Shaping a minibinder against S100-B

How can a small helical protein cover a surface where oily side chains lie among acidic and other polar ones? Burying nonpolar surface is generally rewarding, but polar groups stripped of water need new partners. That is the problem at this site on S100-B, a calcium-binding protein, here from ostariophysan fish.

Target sequence: MSDLENCLGTIIEVFHKYSSKEGDKYKLKKSELKELLTHEFPTLTEQVKDQATMDSLMESLDTDGDSECDFQEFMTFVTMVTICCHEFFEHHEDE

Starting binder, 65 residues: SAAAWKERMYPTAERFARDLVRRRRRRRGEEEDEEEEEEEVRRIVELIISIADSIVERWLRRRRQ

Backbone model:
Amino acid sequence: MSDLENCLGTIIEVFHKYSSKEGDKYKLKKSELKELLTHEFPTLTEQVKDQATMDSLMESLDTDGDSECDFQEFMTFVTMVTICCHEFFEHHEDE
Amino acid sequence: SAAAWKERMYPTAERFARDLVRRRRRRRGEEEDEEEEEEEVRRIVELIISIADSIVERWLRRRRQ
């Protein structure tokens, strides 16, 4: 299995690890999104404790107005983070 | 330095955060309030940058090791 195939599979598994705990097993409620960010990004302790930040993020990702984040919306967030990281490598290679 | 590359990422993260906030405000018919928008954008930008910083730090550490 290629590295890319493994990466995509892992992203899906991480999402379902948290979305499957309560309620709709295929969507993240705010507490599940906070838990995902806290456990998967261990350096984020201050930002995820700020309720205003978590409220702003959930509202911005919640395109359906149901106060939950589906997989497509989660992937939008992952894409934004990934592009920011990739921009670092574009500029760092010139140094 | 790590501080210099964070400043390079800030405009990209800001663009993404602002697009998310403005799209939501238009969808909900919210009135424009520059001060509230900037605060929401800043919160989302800091979250994105914190995640990206953690990832980049691990990548740099691995290349040095």
């Amino acid at each position: 299995m290629s590295d890319l195939e493994n990466c995509l599979g892992t992203i899906i598994e991480v999402f379902h690890k948290y979305s499957s705990k309560e309620g709709d097993k295929y969507k993240l409620k705010k507490s599940e999104l906070k838990e995902l960010l806290t456990h998967e990004f261990p350096t984020l302790t201050e930002q995820v404790k700020d309720q205003a930040t978590m409220d702003s993020l959930m509202e911005s990702l919640d395109t359906d107005g149901d106060s939950e984040c589906d997989f497509q919306e989660f992937m939008t967030f992952v894409t934004m983070v990934t592009i920011c990281c990739h921009e670092f490598f574009e500029h760092h290679e010139d140094e | 330095s790590a501080a210099a590359w964070k400043e390079r990422m800030y405009p990209t993260a800001e663009r993404f955060a602002r697009d998310l906030v403005r799209r939501r405000r238009r969808r909900r018919g919210e009135e424009e309030d520059e001060e509230e928008e900037e605060e929401e954008v800043r919160r989302i930008v800091e979250l994105i940058i914190s995640i990206a910083d953690s990832i980049v730090e691990r990548w740099l550490r691995r290349r040095r090791q």

Every structure and verdict here comes from computation, not measurement. Each round mutates the template, meaning the best design so far, and mutations always refer to the binder.

1. Q: What do Arg27Lys, Trp59Tyr and Leu60Lys do to the starting design?
A: Predicted binding is about the same, so the template stays. In helix 1, Lys27 trades a hydrogen bond to the target's Asp62 backbone for a salt bridge with Asp64. In helix 2, Tyr59 keeps target Phe89 but loses Cys85, while Lys60 keeps target Phe88 but loses His92. Gains and losses may cancel.

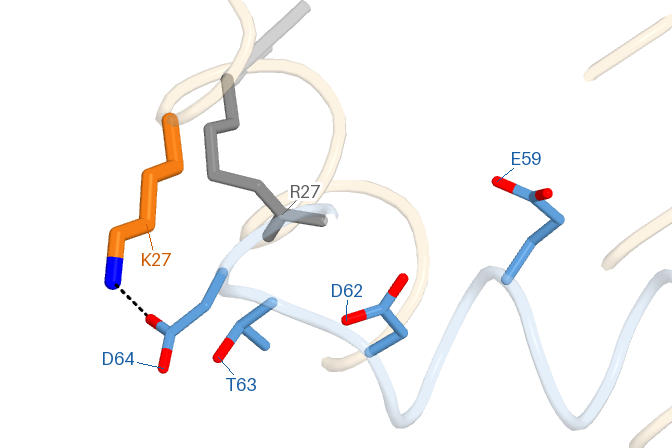
Arg27Lys, with the old side chain gray, the new one orange, and target Glu59, Asp62, Thr63 and Asp64 blue. Each close-up shows one of several predicted models, with close polar atoms joined by dashes; only those that persist from model to model count as bonds in the text.

2. Q: How do Thr12Trp, Ala13Tyr and Ser50Gln fare?
A: The modelled interface deteriorates. Trp12 and Tyr13 reach target Ile83 and Cys84 respectively, but positions 12 and 50 give up hydrogen bonds to target Glu87 and Gln47. The binder shifts, perhaps to accommodate the rings, and the mutations are dropped.

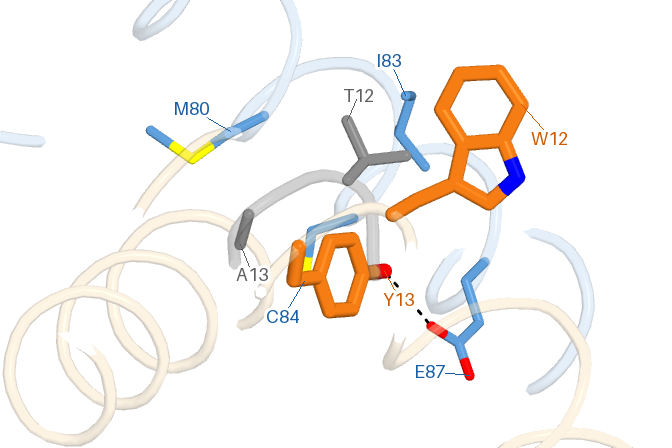
Thr12Trp and Ala13Tyr near target Ile83, Cys84 and Glu87, with the old binder laid onto the new pose.

3. Q: What about Leu20Pro, Arg24Glu and Ser54Phe?
A: The calculation disfavors them. Previously, Leu20 lay against target Leu61 and Met80, Arg24 paired with target Glu59, and Ser54 hydrogen-bonded to target Thr43. The mutant cannot be placed reliably, so helix disruption by proline and repulsion between glutamates are only possible explanations.

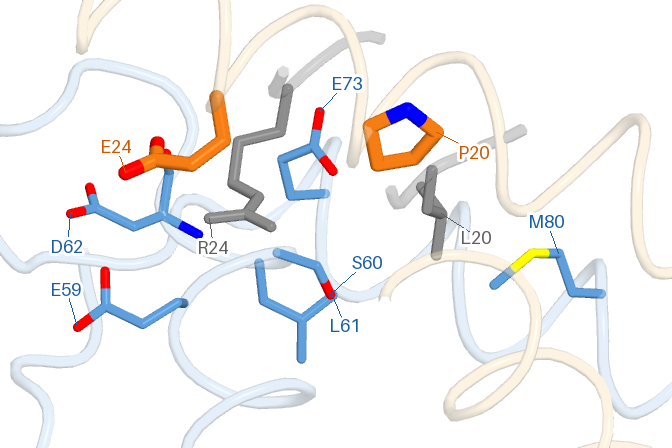
Arg24Glu and Leu20Pro with target Glu59, Ser60, Leu61 and Met80.

4. Q: What follows from Phe16Leu alone?
A: Predicted binding is stronger, and this becomes the template. Leu16, in helix 1, keeps target Met80 and Ile83 but releases Cys84, which binder Ile48 now touches. Binder Glu40 also meets target Ser56. The smaller hydrophobic side chain may let both helices settle more comfortably.

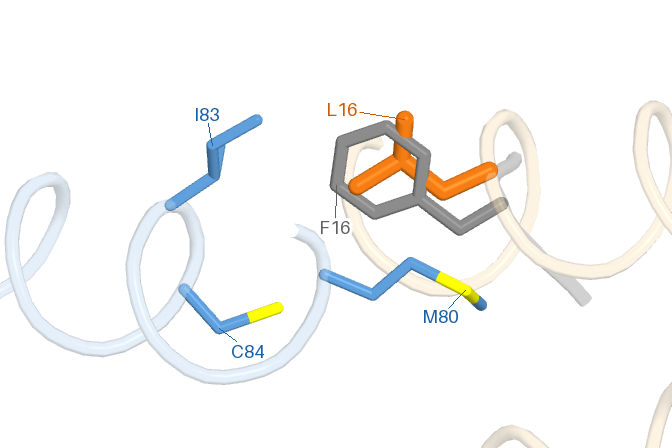
Phe16Leu beside target Met80, Ile83 and Cys84.

5. Q: Where do Leu16Val, Leu20Arg and Glu40Asp lead?
A: This design is less likely to bind, by the model, and is set aside. Val16 keeps leucine's partners, but Arg20 leaves target Leu61 and Met80, touching Thr76 and hydrogen-bonding to the Ser60 backbone. Asp40 hydrogen-bonds to target Ser56 yet sits near the like-charged Glu59, which loses its salt bridge with binder Arg28. Poorer hydrophobic cover and repulsion could both contribute.

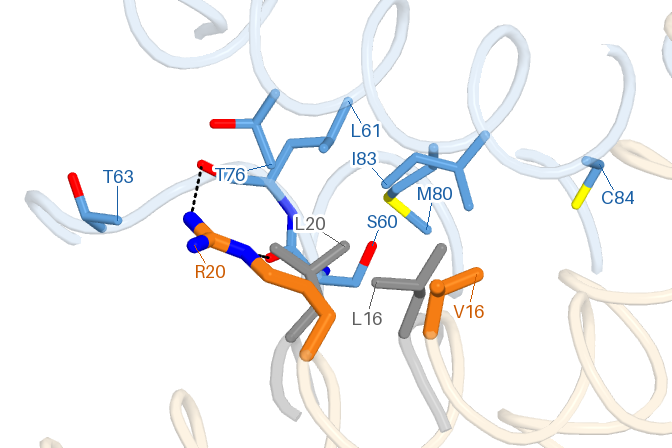
Leu20Arg and Leu16Val among target Ser60, Leu61, Thr76, Met80 and Ile83.

6. Q: What happens with Arg27Thr, Ala52Phe and Trp59Leu?
A: They are predicted to diminish binding. Phe52 gains contact with target Cys84 and Cys85, but Thr27 only grazes target Thr63, and Leu59 moves from target Phe89 to Phe88. Binder Ser50 also loses its hydrogen bond to target Gln47. No one mutation can be blamed, and none is kept.

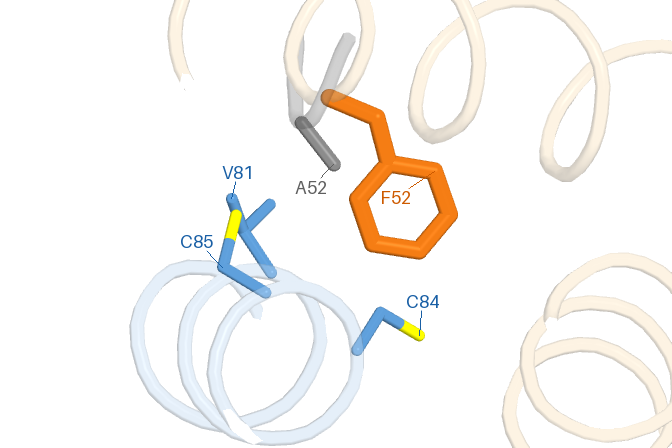
Ala52Phe beside target Val81, Cys84 and Cys85.

7. Q: How does the interface respond to Glu40Gln?
A: The prediction hardly moves, so Glu40 stays. In helix 2, the neutral amide still touches target Ser56 and adds a hydrogen bond to Glu59, while binder Arg27 loses target Thr63. The new bond may do little more than replace one with water.

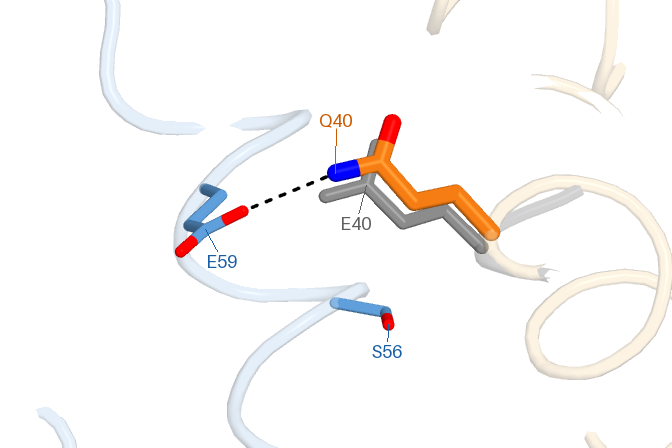
Glu40Gln with target Ser56 and Glu59.

8. Q: What comes of Arg8Thr, Val56Arg and Trp59Ala?
A: Predicted binding is weaker, and the template stands. Thr8, in the N-terminal loop, touches target His91 without arginine's hydrogen bond. Arg56 brings a charge against target Phe88, and Ala59 cannot reach target Phe89. That aromatic contact also disappears in round 6, suggesting it matters, though neither round isolates it.

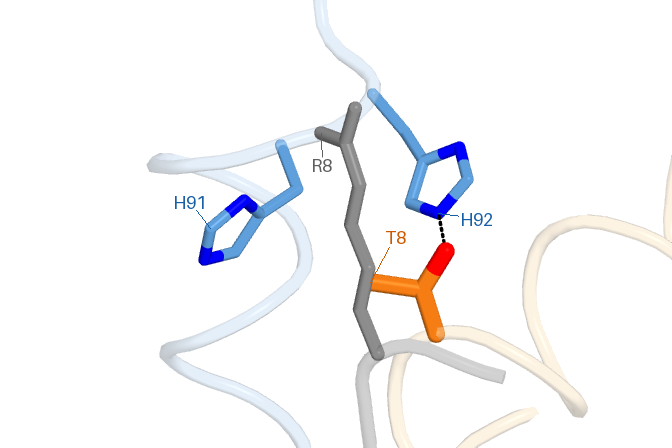
Arg8Thr near target His91 and His92.

9. Q: What does Leu60Tyr do?
A: The calculation has no clear preference, and leucine remains. Near the end of helix 2, tyrosine rests against target Phe88 and His92 just as leucine does, so the ring finds no new partner.

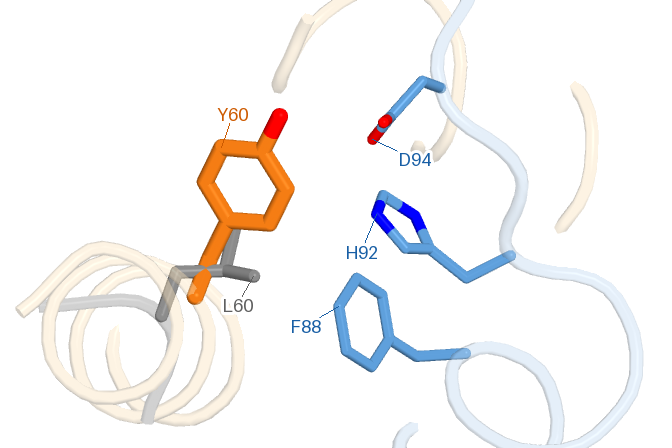
Leu60Tyr with target Phe88, His92 and Asp94.

10. Q: And Leu60Arg?
A: Predicted binding is again essentially level, and the template is unchanged. Arginine retains target Phe88 but loses His92, as lysine does in round 1. This position appears tolerant, perhaps because a long side chain can touch the ring while leaving its charge in water.

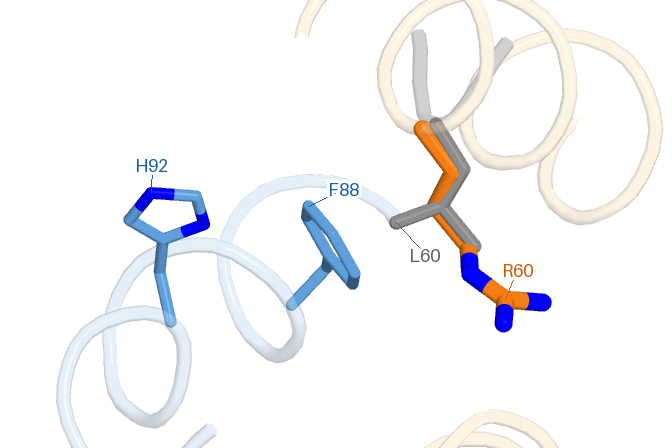
Leu60Arg with target Phe88 and His92.

11. Q: How do Arg24Ser, Ile48Leu and Ser50Val fare?
A: The modelled interface improves, and all three enter the template. Ser24 hydrogen-bonds to the target's Glu59 backbone, while Leu48 keeps isoleucine's partners, target Met80, Val81 and Cys84. Val50 exchanges a hydrogen bond to target Gln47 for packing against target Leu44, Gln47 and Val48. Added nonpolar burial is a plausible reason, but the credit belongs to the set.

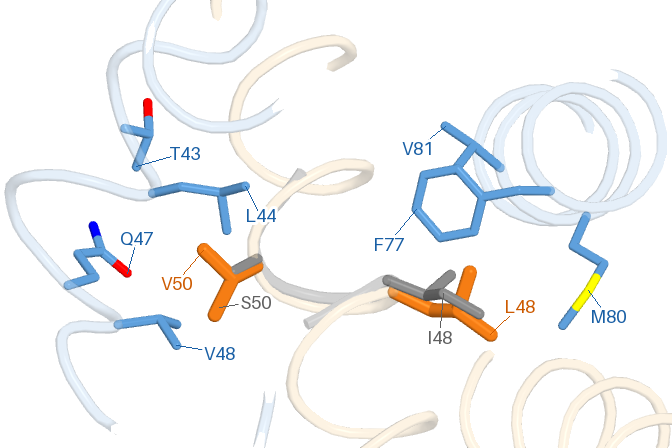
Ile48Leu and Ser50Val among target Leu44, Gln47, Val48, Met80 and Val81.

12. Q: What about Arg8Thr, Met9Phe and Leu48Phe?
A: The combination is disfavored by the calculation and discarded. Phe9 adds target Glu87 and Phe48 adds target Phe77 to existing contacts, while Thr8 again forfeits the hydrogen bond to target His91. That loss or crowding by the rings might outweigh the extra contact.

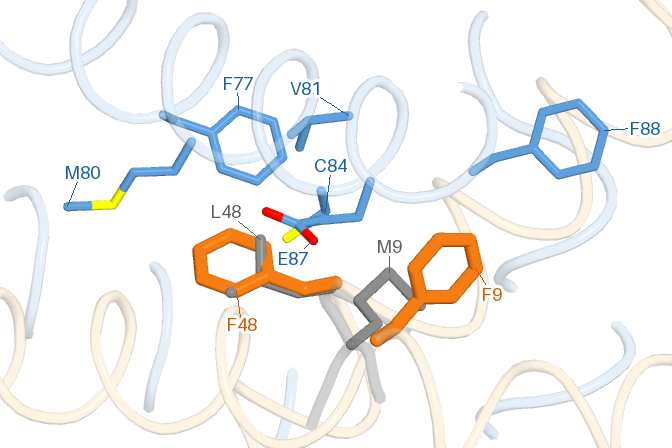
Leu48Phe and Met9Phe among target Phe77, Met80, Cys84, Glu87 and Phe88.

13. Q: What is the effect of Lys6Phe?
A: The model finds binding about equally likely, so lysine stays. This loop residue only brushes target Phe88, and phenylalanine finds no lasting partner. Binder Arg8 gains contact with target Glu87, to no evident benefit.

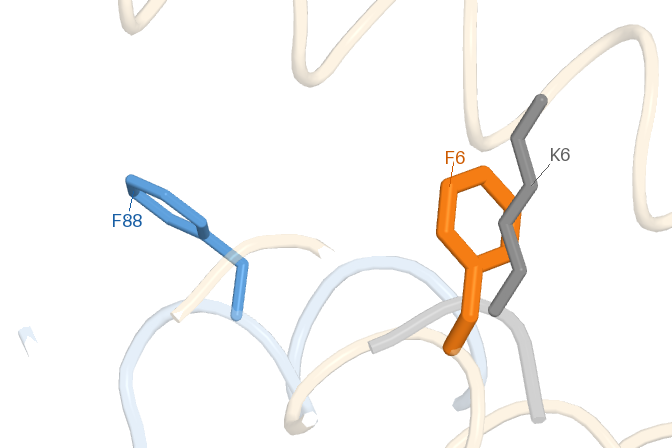
Lys6Phe with target Phe88.

14. Q: Where does Ala52Tyr lead?
A: Predicted binding weakens, and alanine is retained. Alanine touches target Cys84, whereas tyrosine also reaches Cys85 and Phe88, but binder Leu48 loses Cys84. The ring probably crowds a spot where helix 2 lies close to the target, which would also fit phenylalanine in round 6.

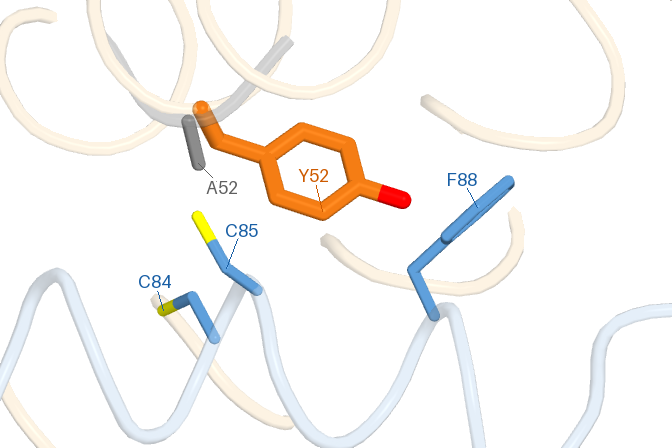
Ala52Tyr beside target Cys84, Cys85 and Phe88.

15. Q: What happens with Thr12Ile, Leu16Ile and Ile44Leu?
A: The modelled interface deteriorates sharply, and none is kept. Ile12 touches target Glu87 but lacks the hydroxyl to hydrogen-bond with it. Ile16 keeps its partners, while binder Leu44 swings from target Ser56 and Leu57 to Met80. Binder Leu20 loses target Leu61, and binder Arg8 its hydrogen bond to target His91. Losing the Glu87 bond, as in round 2, may compound the disturbed packing.

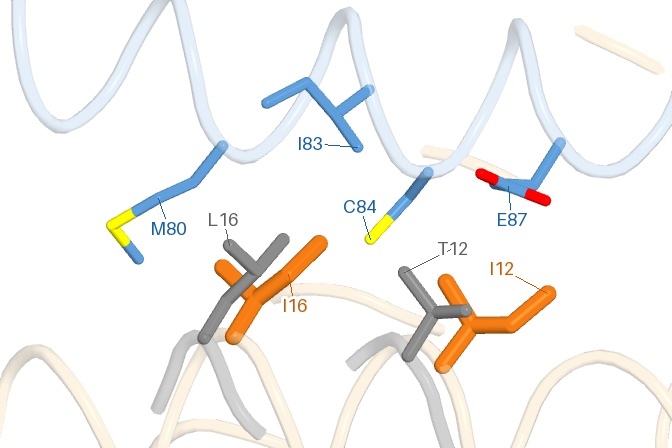
Leu16Ile and Thr12Ile near target Met80, Ile83, Cys84 and Glu87.

16. Q: What does Arg64Ala do?
A: Predicted binding is much the same, and the template holds. Neither side chain, at the tip of helix 2, makes a persistent contact with the target, so there is presumably little to gain or lose.

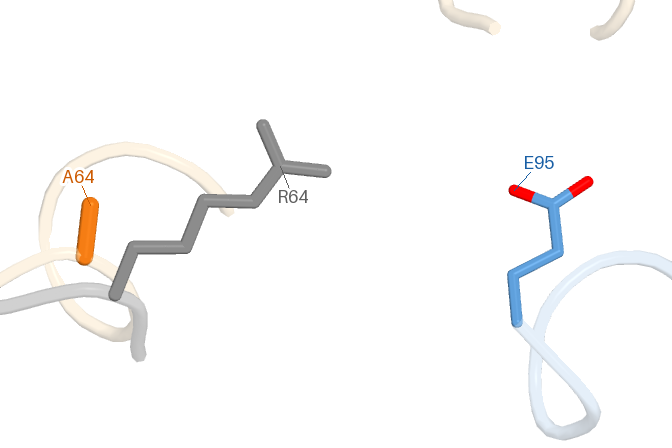
Arg64Ala with target Glu95.

17. Q: What follows from Trp5Gly?
A: It is predicted to boost binding, and it joins the template. Tryptophan lies against target Phe88, His91 and His92, whereas glycine has no stable partner. The binder's loop rearranges: Met9 moves from target Cys84 to His92, Tyr10 meets target Cys84, Pro11 meets target Glu87, and Arg8 leaves target His91. Removing the bulky ring may free the loop to fit better.

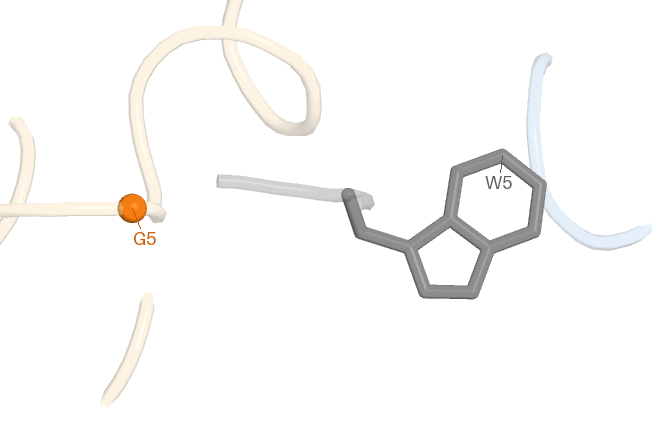
Trp5Gly, with the old binder laid onto the new pose and no target residue near enough to draw.

The best design carries Trp5Gly, Phe16Leu, Arg24Ser, Ile48Leu and Ser50Val. Its predicted binding is far stronger than the starting design's, and its interface is modelled with confidence.

Final sequence: SAAAGKERMYPTAERLARDLVRRSRRRRGEEEDEEEEEEEVRRIVELLIVIADSIVERWLRRRRQ

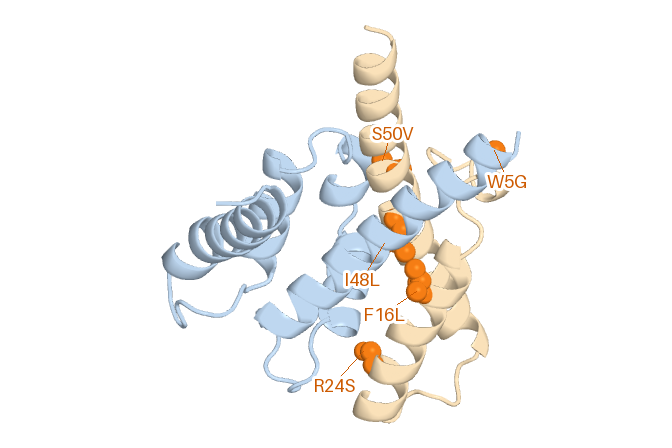
The final complex, with the target pale blue, the binder pale orange and side chains that differ from the start as orange spheres.

What, then, does this target want? The predictions favor a largely aliphatic core. Binder Leu16 and Leu20 cover target Leu61, Met80 and Ile83, while binder Ile44, Leu47, Leu48, Val50 and Ile51 cover target Phe41, Leu44, Leu57, Phe77 and Val81. Further along, binder Val56 and Trp59 meet target Phe88 and Phe89. Around this core, the favored design offers polar partners: Thr12 for target Glu87, and Ser24 and Arg28 for target Glu59.

The predictions also favor a small side chain at binder position 52 and glycine over tryptophan at 5, while tolerating the changes tried at 6, 60 and 64. On the less certain evidence of combined mutations, they discourage proline or arginine at binder position 20, losing the hydroxyl at 12, and removing the aromatic ring at 59. Above all, they favor side chains that fit over larger ones that merely touch more of the target.